The target is a helix-turn-helix protein from Microbacteriaceae, possibly one domain of a longer chain.

Target sequence: MSLSARNWAWDIHWRWRLPSDPPAKPNEDPKMMPLHPGEKLTLLCIAEHENPVEGCAYPSYQRISDQTGLNVRTVQRHVKTLAAVKAFRIERQRRAGGQWYSHLYYFDNIPDEYREKDKAWMGQQEGFAA

The binder is an 81-residue minibinder that starts as: DEISAEDLKAVVIEVIKRIAKDEKAAEVVSEDDFSEDDSLETLARKIEEILKKDKGGKLSEYQRTKLRFLLSMLKSLIREQ

Structure prediction before any mutation:
């Protein structure tokens, strides 16, 4: 399991505003806004699916929809927003013989302290027991 | 629909400016240290230094989380070069 991606996703509370977002009110940050709750839930769901050996997550939109309770169209909109703000990077995966493909989600920019905690937790017994 | 390097630099500068208005945060953050002429790498390094030096809690957790997010985004664009 990837503790790094999950823990980092829980700490992402804000994103920058995109052109399609409502303009900031005078007392709000003009460039940043809180994640919408659906965006946060979608992000957490995807981060939970990260495979640490492969370094990516690959849940389908339907699986994210089932796990979050959001409808598929809402999930698709949130995924587009999260990728646009660089919460993760998306690569397409084409299945053999068709137009069907799935997304691979990469969390390339997790801060080093999250990865250091994950390594320490996962690997200590072998170096210790030698 | 993707943020450009120039747009991200502008976001960084604006966030730093607003954080520097907080009297406690101003002890560790100066908006004069940040310029849109700085490279993405330089902005990232400056943010890393702030986060490392603020062990004593001059930044609120909200301010710290914003800086962590900006640093993550800077590193993402640097990687894409």
């Amino acid at each position: 399991m990837s503790l790094s991606a999950r823990n980092w996703a829980w700490d992402i509370h804000w994103r920058w505003r995109l052109p399609s977002d409502p303009p900031a009110k005078p007392n709000e940050d003009p460039k940043m806004m809180p994640l919408h709750p659906g965006e946060k839930l979608t992000l957490l769901c995807i981060a939970e699916h990260e495979n640490p050996v492969e370094g990516c997550a690959y849940p389908s939109y339907q699986r994210i929809s089932d796990q979050t309770g959001l409808n598929v169209r809402t999930v698709q909109r949130h995924v587009k927003t999260l990728a646009a703000v660089k919460a993760f990077r998306i690569e397409r995966q084409r299945r053999a013989g068709g137009q069907w493909y799935s997304h691979l989600y990469y969390f390339d920019n997790i801060p080093d302290e999250y990865r250091e905690k994950d390594k320490a937790w996962m690997g200590q017994q072998e170096g210790f027991a030698a | 629909d993707e943020i450009s390097a120039e747009d991200l630099k502008a976001v960084v500068i604006e966030v730093i400016k607003r954080i520097a208005k907080d009297e406690k945060a101003a002890e560790v953050v100066s908006e004069d240290d940040f310029s849109e002429d700085d490279s993405l790498e330089t902005l990232a390094r400056k943010i890393e230094e702030i986060l490392k030096k603020d062990k004593g809690g001059k930044l609120s957790e909200y301010q710290r989380t914003k800086l962590r997010f900006l640093l993550s985004m800077l590193k993402s664009l640097i990687r894409e070069q």

The site combines three target tryptophans (Trp8 in a helix, Trp14 and Trp16 in a strand) with loops carrying Ser20, Asp29, Lys86, Ala87 and Asp108 to Ile110. All structures and binding effects here are inferred by computation, not observed. Each step makes replacements in the current lead, the best binder so far, and is judged against it.

Is R18K+K66L predicted to strengthen or weaken binding to the target?

Prediction: Weaken it. These replacements lie in binder helices 1 and 4. Neither the starting design nor the variant docks convincingly, so the comparison is uncertain and no contact explains it.

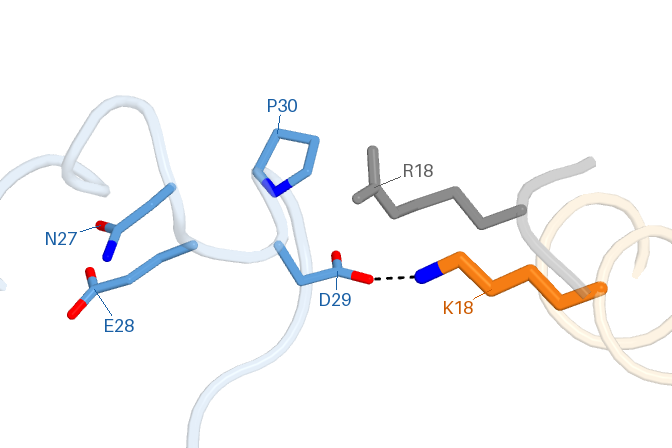
R18K near target Glu28, Asp29 and Pro30, with the old side chain gray, the new one orange and target residues blue. Dashes in these pictures mark polar contacts in a single prediction; a bond that most other predictions lack is treated as absent in the text.

What does S72Y do to affinity for the target?

Prediction: It raises it, and the variant becomes the current lead. A credible complex appears, in which Tyr72 of binder helix 4 lies against target Trp8, Ala87, Asn109 and Ile110 and hydrogen-bonds to the Ala87 backbone. Its ring probably fills space that serine cannot, while its hydroxyl reaches a polar partner.

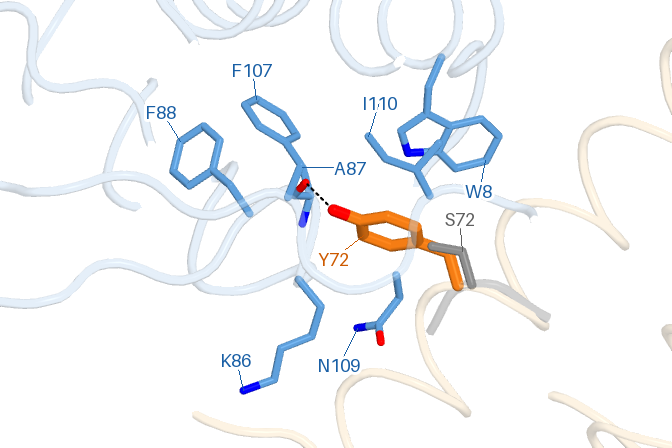
S72Y among target Trp8, Ala87, Asn109 and Ile110.

How would F69E+Y72M change the binder's engagement with the target?

Prediction: It weakens engagement greatly, leaving no reliable binding mode. The binder gives up Tyr72 and also Phe69, a helix 4 ring that rests on target Ile12, Trp14, Arg15 and Met32. Either loss could be responsible.

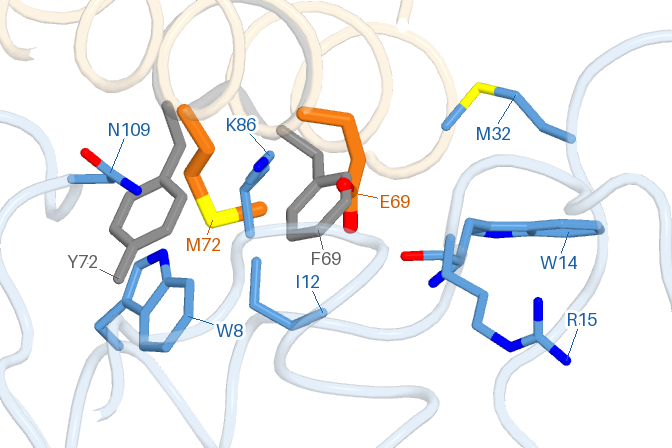
F69E+Y72M with target Trp8, Ile12, Trp14 and Asn109.

Which way does affinity move with Y72M alone?

Prediction: Sharply downward. This replacement is enough by itself to leave the docking uncertain. Methionine is hydrophobic, but lacks both the flat ring and the hydroxyl that bonds to target Ala87.

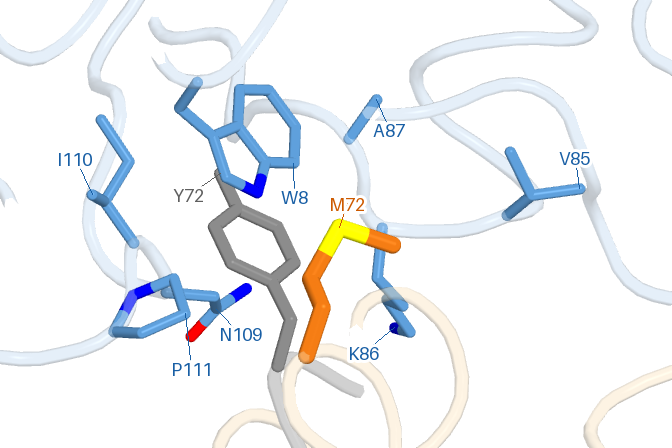
Y72M beside target Trp8, Ala87 and Asn109.

Does K66M+L77F compromise binding relative to the current lead?

Prediction: No, it is a large improvement, and both helix 4 replacements are kept. Binder position 66 trades a salt bridge with target Asp29 for a light touch on Trp14. Phe77 grazes target Lys86, where leucine had no lasting contact. Elsewhere, binder Asp1 gains a hydrogen bond to the target's Ser20 backbone, and binder Val15 meets target Met32. The gain may reflect this wider resettling, and neither replacement can claim it alone.

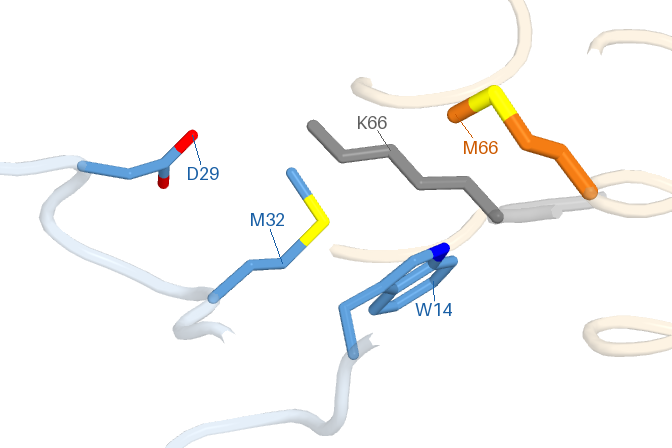
K66M with target Trp14, Asp29 and Met32.

Does Y62N+S76A improve complementarity at the interface?

Prediction: Yes, binding improves, and this pair in helix 4 carries forward. Binder Asn62 only brushes target His13, against which the tyrosine packed. Binder Ala76 stays on target Lys86 but loses serine's hydrogen bond to Asn109. These lost contacts do not explain the gain, though alanine may help by stabilizing the helix.

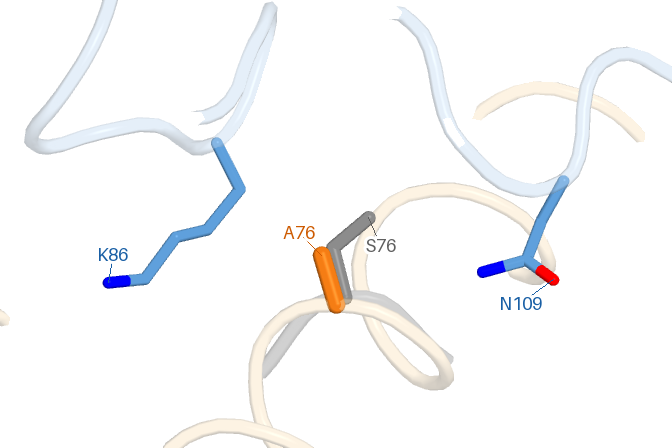
S76A beside target Lys86 and Asn109.

Is A76Q predicted to strengthen or weaken binding?

Prediction: Neither; binding stays about the same, and the current lead keeps alanine. Glutamine retains the contact with target Lys86 and extends to Arg89. The position seems to have room for a longer side chain without rewarding it.

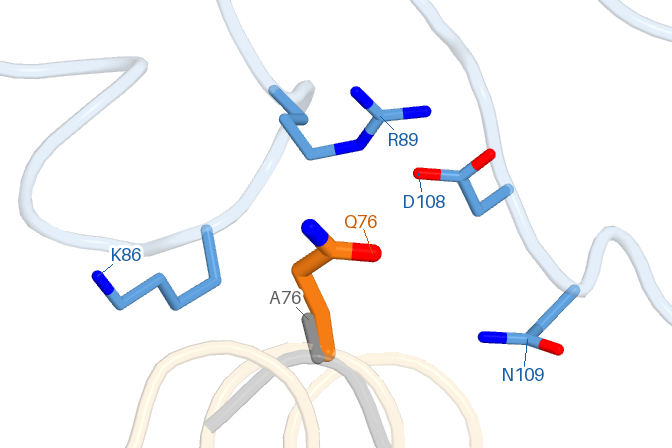
A76Q with target Lys86 and Arg89.

What does A10Y+Y72L do to affinity?

Prediction: It lowers it severely, and the complex is no longer well defined. Ala10, in binder helix 1, had rested against target Lys31. Leucine's lack of a ring and hydroxyl at binder position 72 is a likely cause, given the methionine result, but the bulky Tyr10 may contribute.

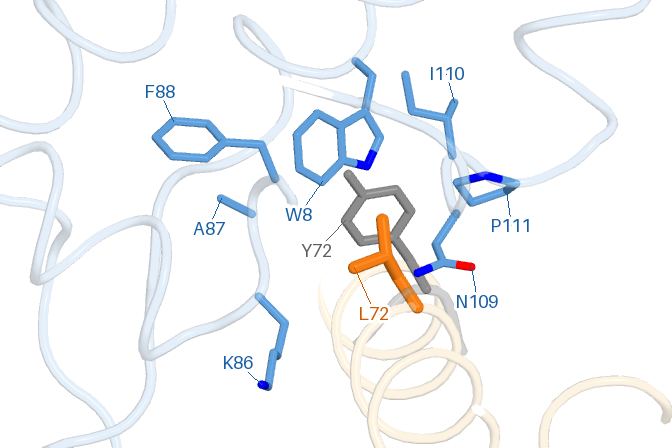
Y72L among target Trp8, Ala87, Asn109 and Ile110.

How would D1L+R79E change engagement with the target?

Prediction: It weakens engagement greatly. Asp1, in the binder's opening loop, touches target Leu18 and hydrogen-bonds to Ser20. Leucine's side chain cannot form such bonds, and it moves to target Lys80 and Ala84. In helix 4, binder Glu79 hydrogen-bonds to target Asn109 but puts a negative charge beside Asp108, arginine's salt-bridge partner. Both changes plausibly hurt.

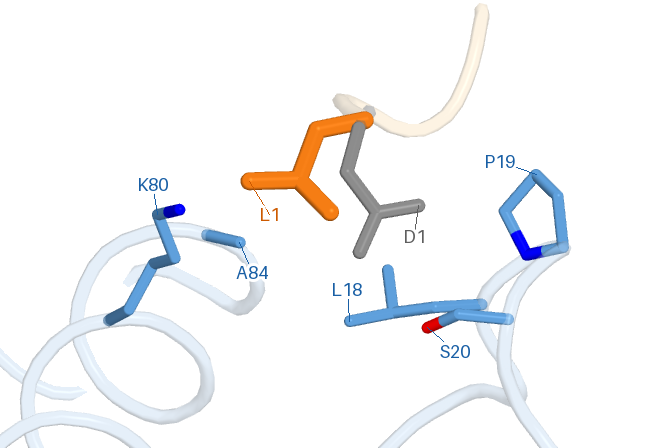
D1L with target Leu18, Ser20, Lys80 and Ala84.

In which direction does affinity move with D1M+F69Y?

Prediction: Steeply downward. Binder Tyr69 keeps phenylalanine's contacts with target Trp8, Ile12 and Trp14 and adds a hydrogen bond to the Trp14 backbone. Binder Met1, however, loses the bonds to target Ser20. That loss is a plausible cause, although the two effects are not separated.

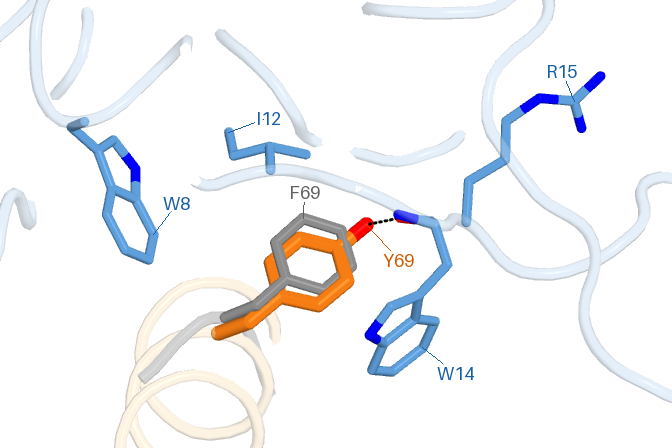
F69Y against target Trp8, Ile12 and Trp14.

Does A10Q+K75R compromise binding relative to the current lead?

Prediction: Yes, it does. Binder Gln10 sits more loosely on target Lys31 than alanine did, while Arg75, in binder helix 4, lies against target Asn109 just as lysine did. Such small differences give no clear explanation.

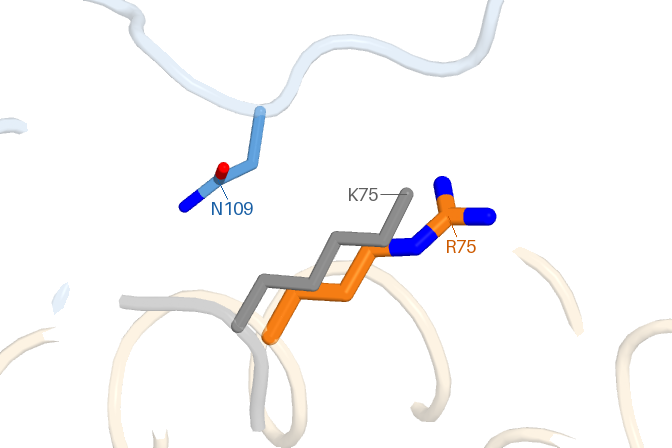
K75R beside target Asn109.

Does K55R+F69T improve complementarity at the interface?

Prediction: Yes, binding improves greatly, making this the current lead. Position 55, in a binder loop, makes no persistent target contact before or after. Binder Thr69 keeps target Trp14 but lets go of Trp8 and Ile12, while binder Met66 and Phe77 settle onto target Trp14 and Lys86, respectively. A smaller residue may let helix 4 seat better, though a contribution from Arg55 cannot be excluded.

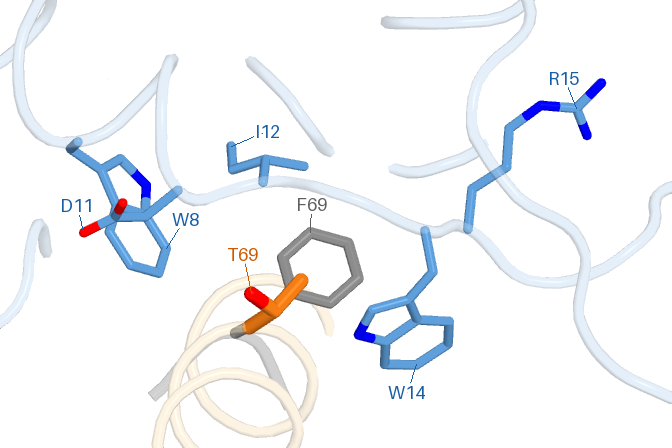
F69T with target Trp8, Ile12 and Trp14.

Is F77D predicted to strengthen or weaken binding?

Prediction: Weaken it considerably. Aspartate might seem a natural partner for target Lys86, yet it hardly reaches it. The binder shifts, and its Asp1 loses hold of target Ser20. The phenyl ring probably suits the lysine's hydrocarbon stem better than a short, charged group does.

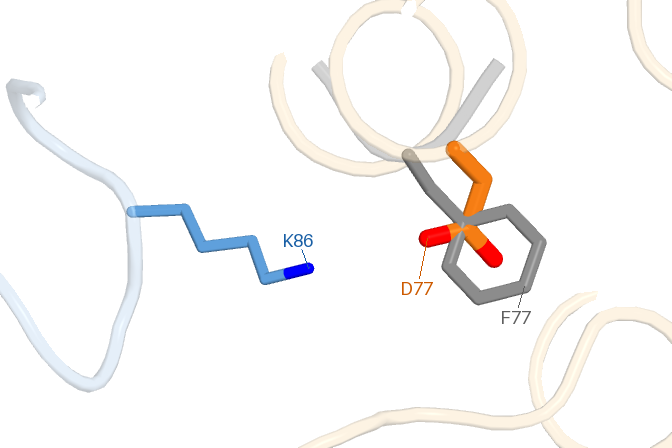
F77D near target Lys86, with the earlier binder superimposed on the variant's pose.

What does R18M+M73L do to affinity?

Prediction: It lowers it sharply. Binder Met18 cannot keep arginine's salt bridge with target Asp29. In helix 4, binder Met73 had packed against target Trp16 and Lys86, whereas the branched leucine only skims Trp16 and Val85. The binder also repositions and loses its bonds to target Ser20, so there are several possible causes.

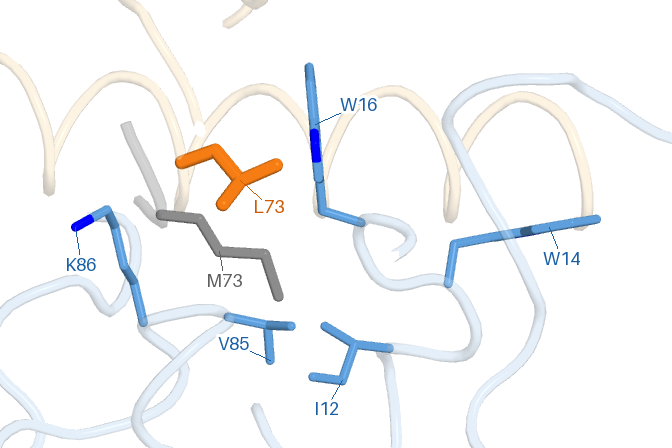
M73L among target Trp16, Val85 and Lys86.

How would M73W change engagement with the target?

Prediction: It weakens engagement greatly. Tryptophan touches more of the target, adding Ile12, Trp14 and Ala87. But binder Leu8 comes off target Trp16, and binder Met66 off target Trp14. The large, rigid ring may displace neighbors that flexible methionine accommodates.

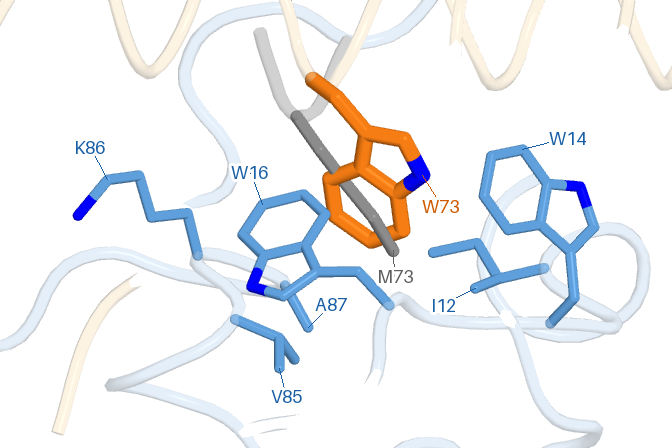
M73W with target Ile12, Trp14, Trp16, Lys86 and Ala87.

Which way does affinity move with Y72V?

Prediction: Far downward. Valine touches target Trp8, Lys86 and Asn109, but loses Ile110 and the hydrogen bond to Ala87. The binder shifts, and its Arg68 leaves target Trp8. As with methionine and leucine, hydrophobic character alone appears insufficient here.

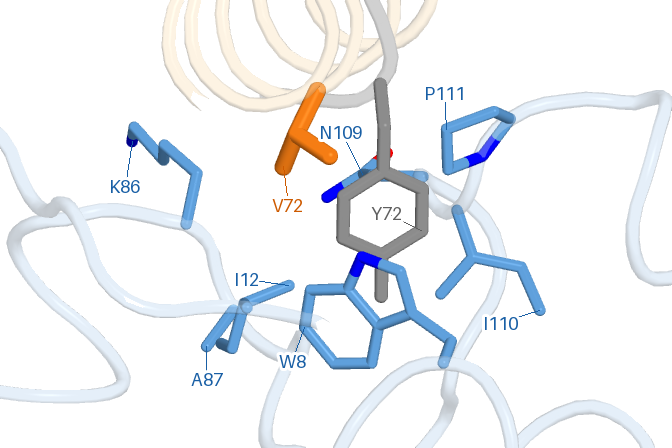
Y72V among target Trp8, Lys86, Ala87 and Asn109.

Does E2D+A10R compromise binding relative to the current lead?

Prediction: Yes, severely. Glu2, in the binder's opening loop, forms a salt bridge with target Lys86. Aspartate, one carbon shorter, keeps the charge but loses the bridge. Binder Arg10 gives up alanine's faint contact with target Lys31, perhaps through charge repulsion. Either change could matter.

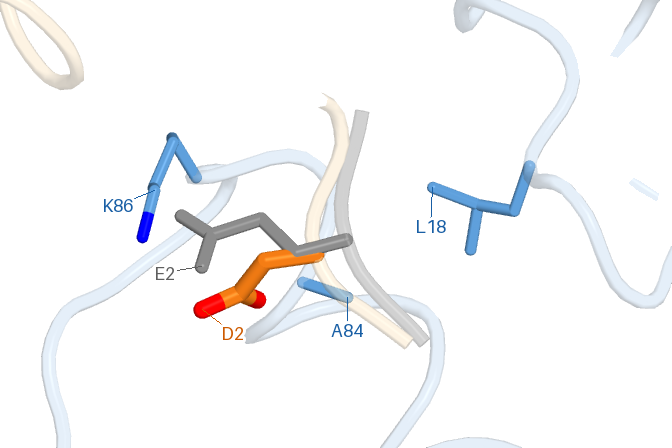
E2D near target Leu18, Ala84 and Lys86.

Does L70E+R79K improve complementarity at the interface?

Prediction: No, binding becomes much worse. Binder position 70, in helix 4, exchanges hydrophobic packing on target Trp14 for a contact and hydrogen bond with Trp16. Binder Lys79 bonds to the target's Asp108 backbone, but loses arginine's salt bridge to that residue and its hydrogen bond to Asn109. The binder moves, and the new bonds apparently fail to repay the losses.

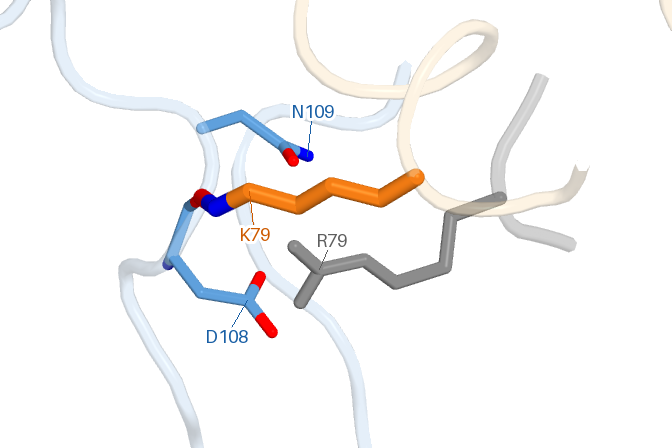
R79K beside target Asp108 and Asn109.

Is D1Q predicted to strengthen or weaken binding?

Prediction: Weaken it. Glutamine makes only glancing contact with target Leu18, Pro19 and Ser20, and the hydrogen bonds disappear. Since even a polar substitute loses them, as leucine and methionine did, aspartate's short reach and carboxylate both seem useful.

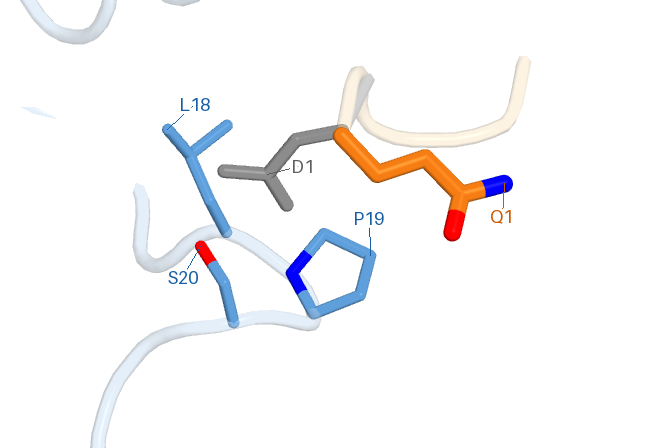
D1Q with target Leu18, Pro19 and Ser20.

The best design overall comes from the K55R+F69T step and carries K55R+Y62N+K66M+F69T+S72Y+S76A+L77F. It is predicted to bind far better than the start, through a confidently modelled interface.

Final sequence: DEISAEDLKAVVIEVIKRIAKDEKAAEVVSEDDFSEDDSLETLARKIEEILKKDRGGKLSENQRTMLRTLLYMLKAFIREQ

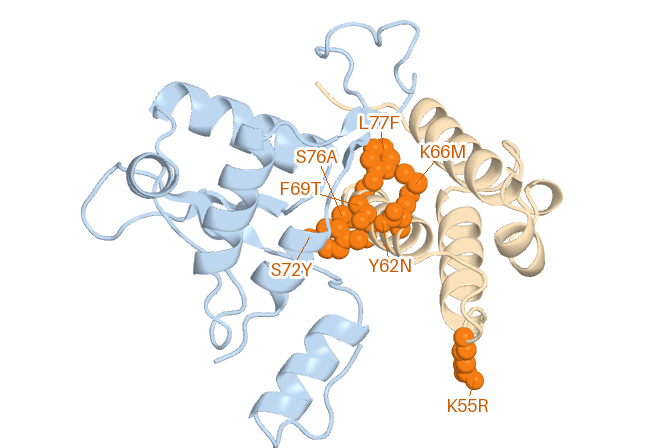
The whole final complex, with the target pale blue, the binder pale orange and side chains that differ from the start as orange spheres.

The predictions favor a binder whose helix 4 carries most of the interface, anchored by tyrosine at 72, which packs by target Trp8 and Ile110 and bonds to the Ala87 backbone. They favor flexible methionine at 73 against target Trp16 and phenylalanine at 77 against target Lys86. Binder Met66, the small Thr69 and Leu70 cover target Trp14, though none is tested alone. Position 76 accepts alanine or glutamine.

Around this core, the predictions favor aspartate at binder position 1 for target Ser20. With less certainty, because they change only in pairs, they also favor three salt bridges: binder Glu2 to target Lys86, binder Arg18 to target Asp29, and binder Arg79 to target Asp108.

They disfavor aliphatic side chains at binder position 72, tryptophan at 73 and aspartate at 77, and possibly large residues at 10 or an acid at 70 or 79. Added contacts earn no predicted benefit when they come at the expense of the existing fit.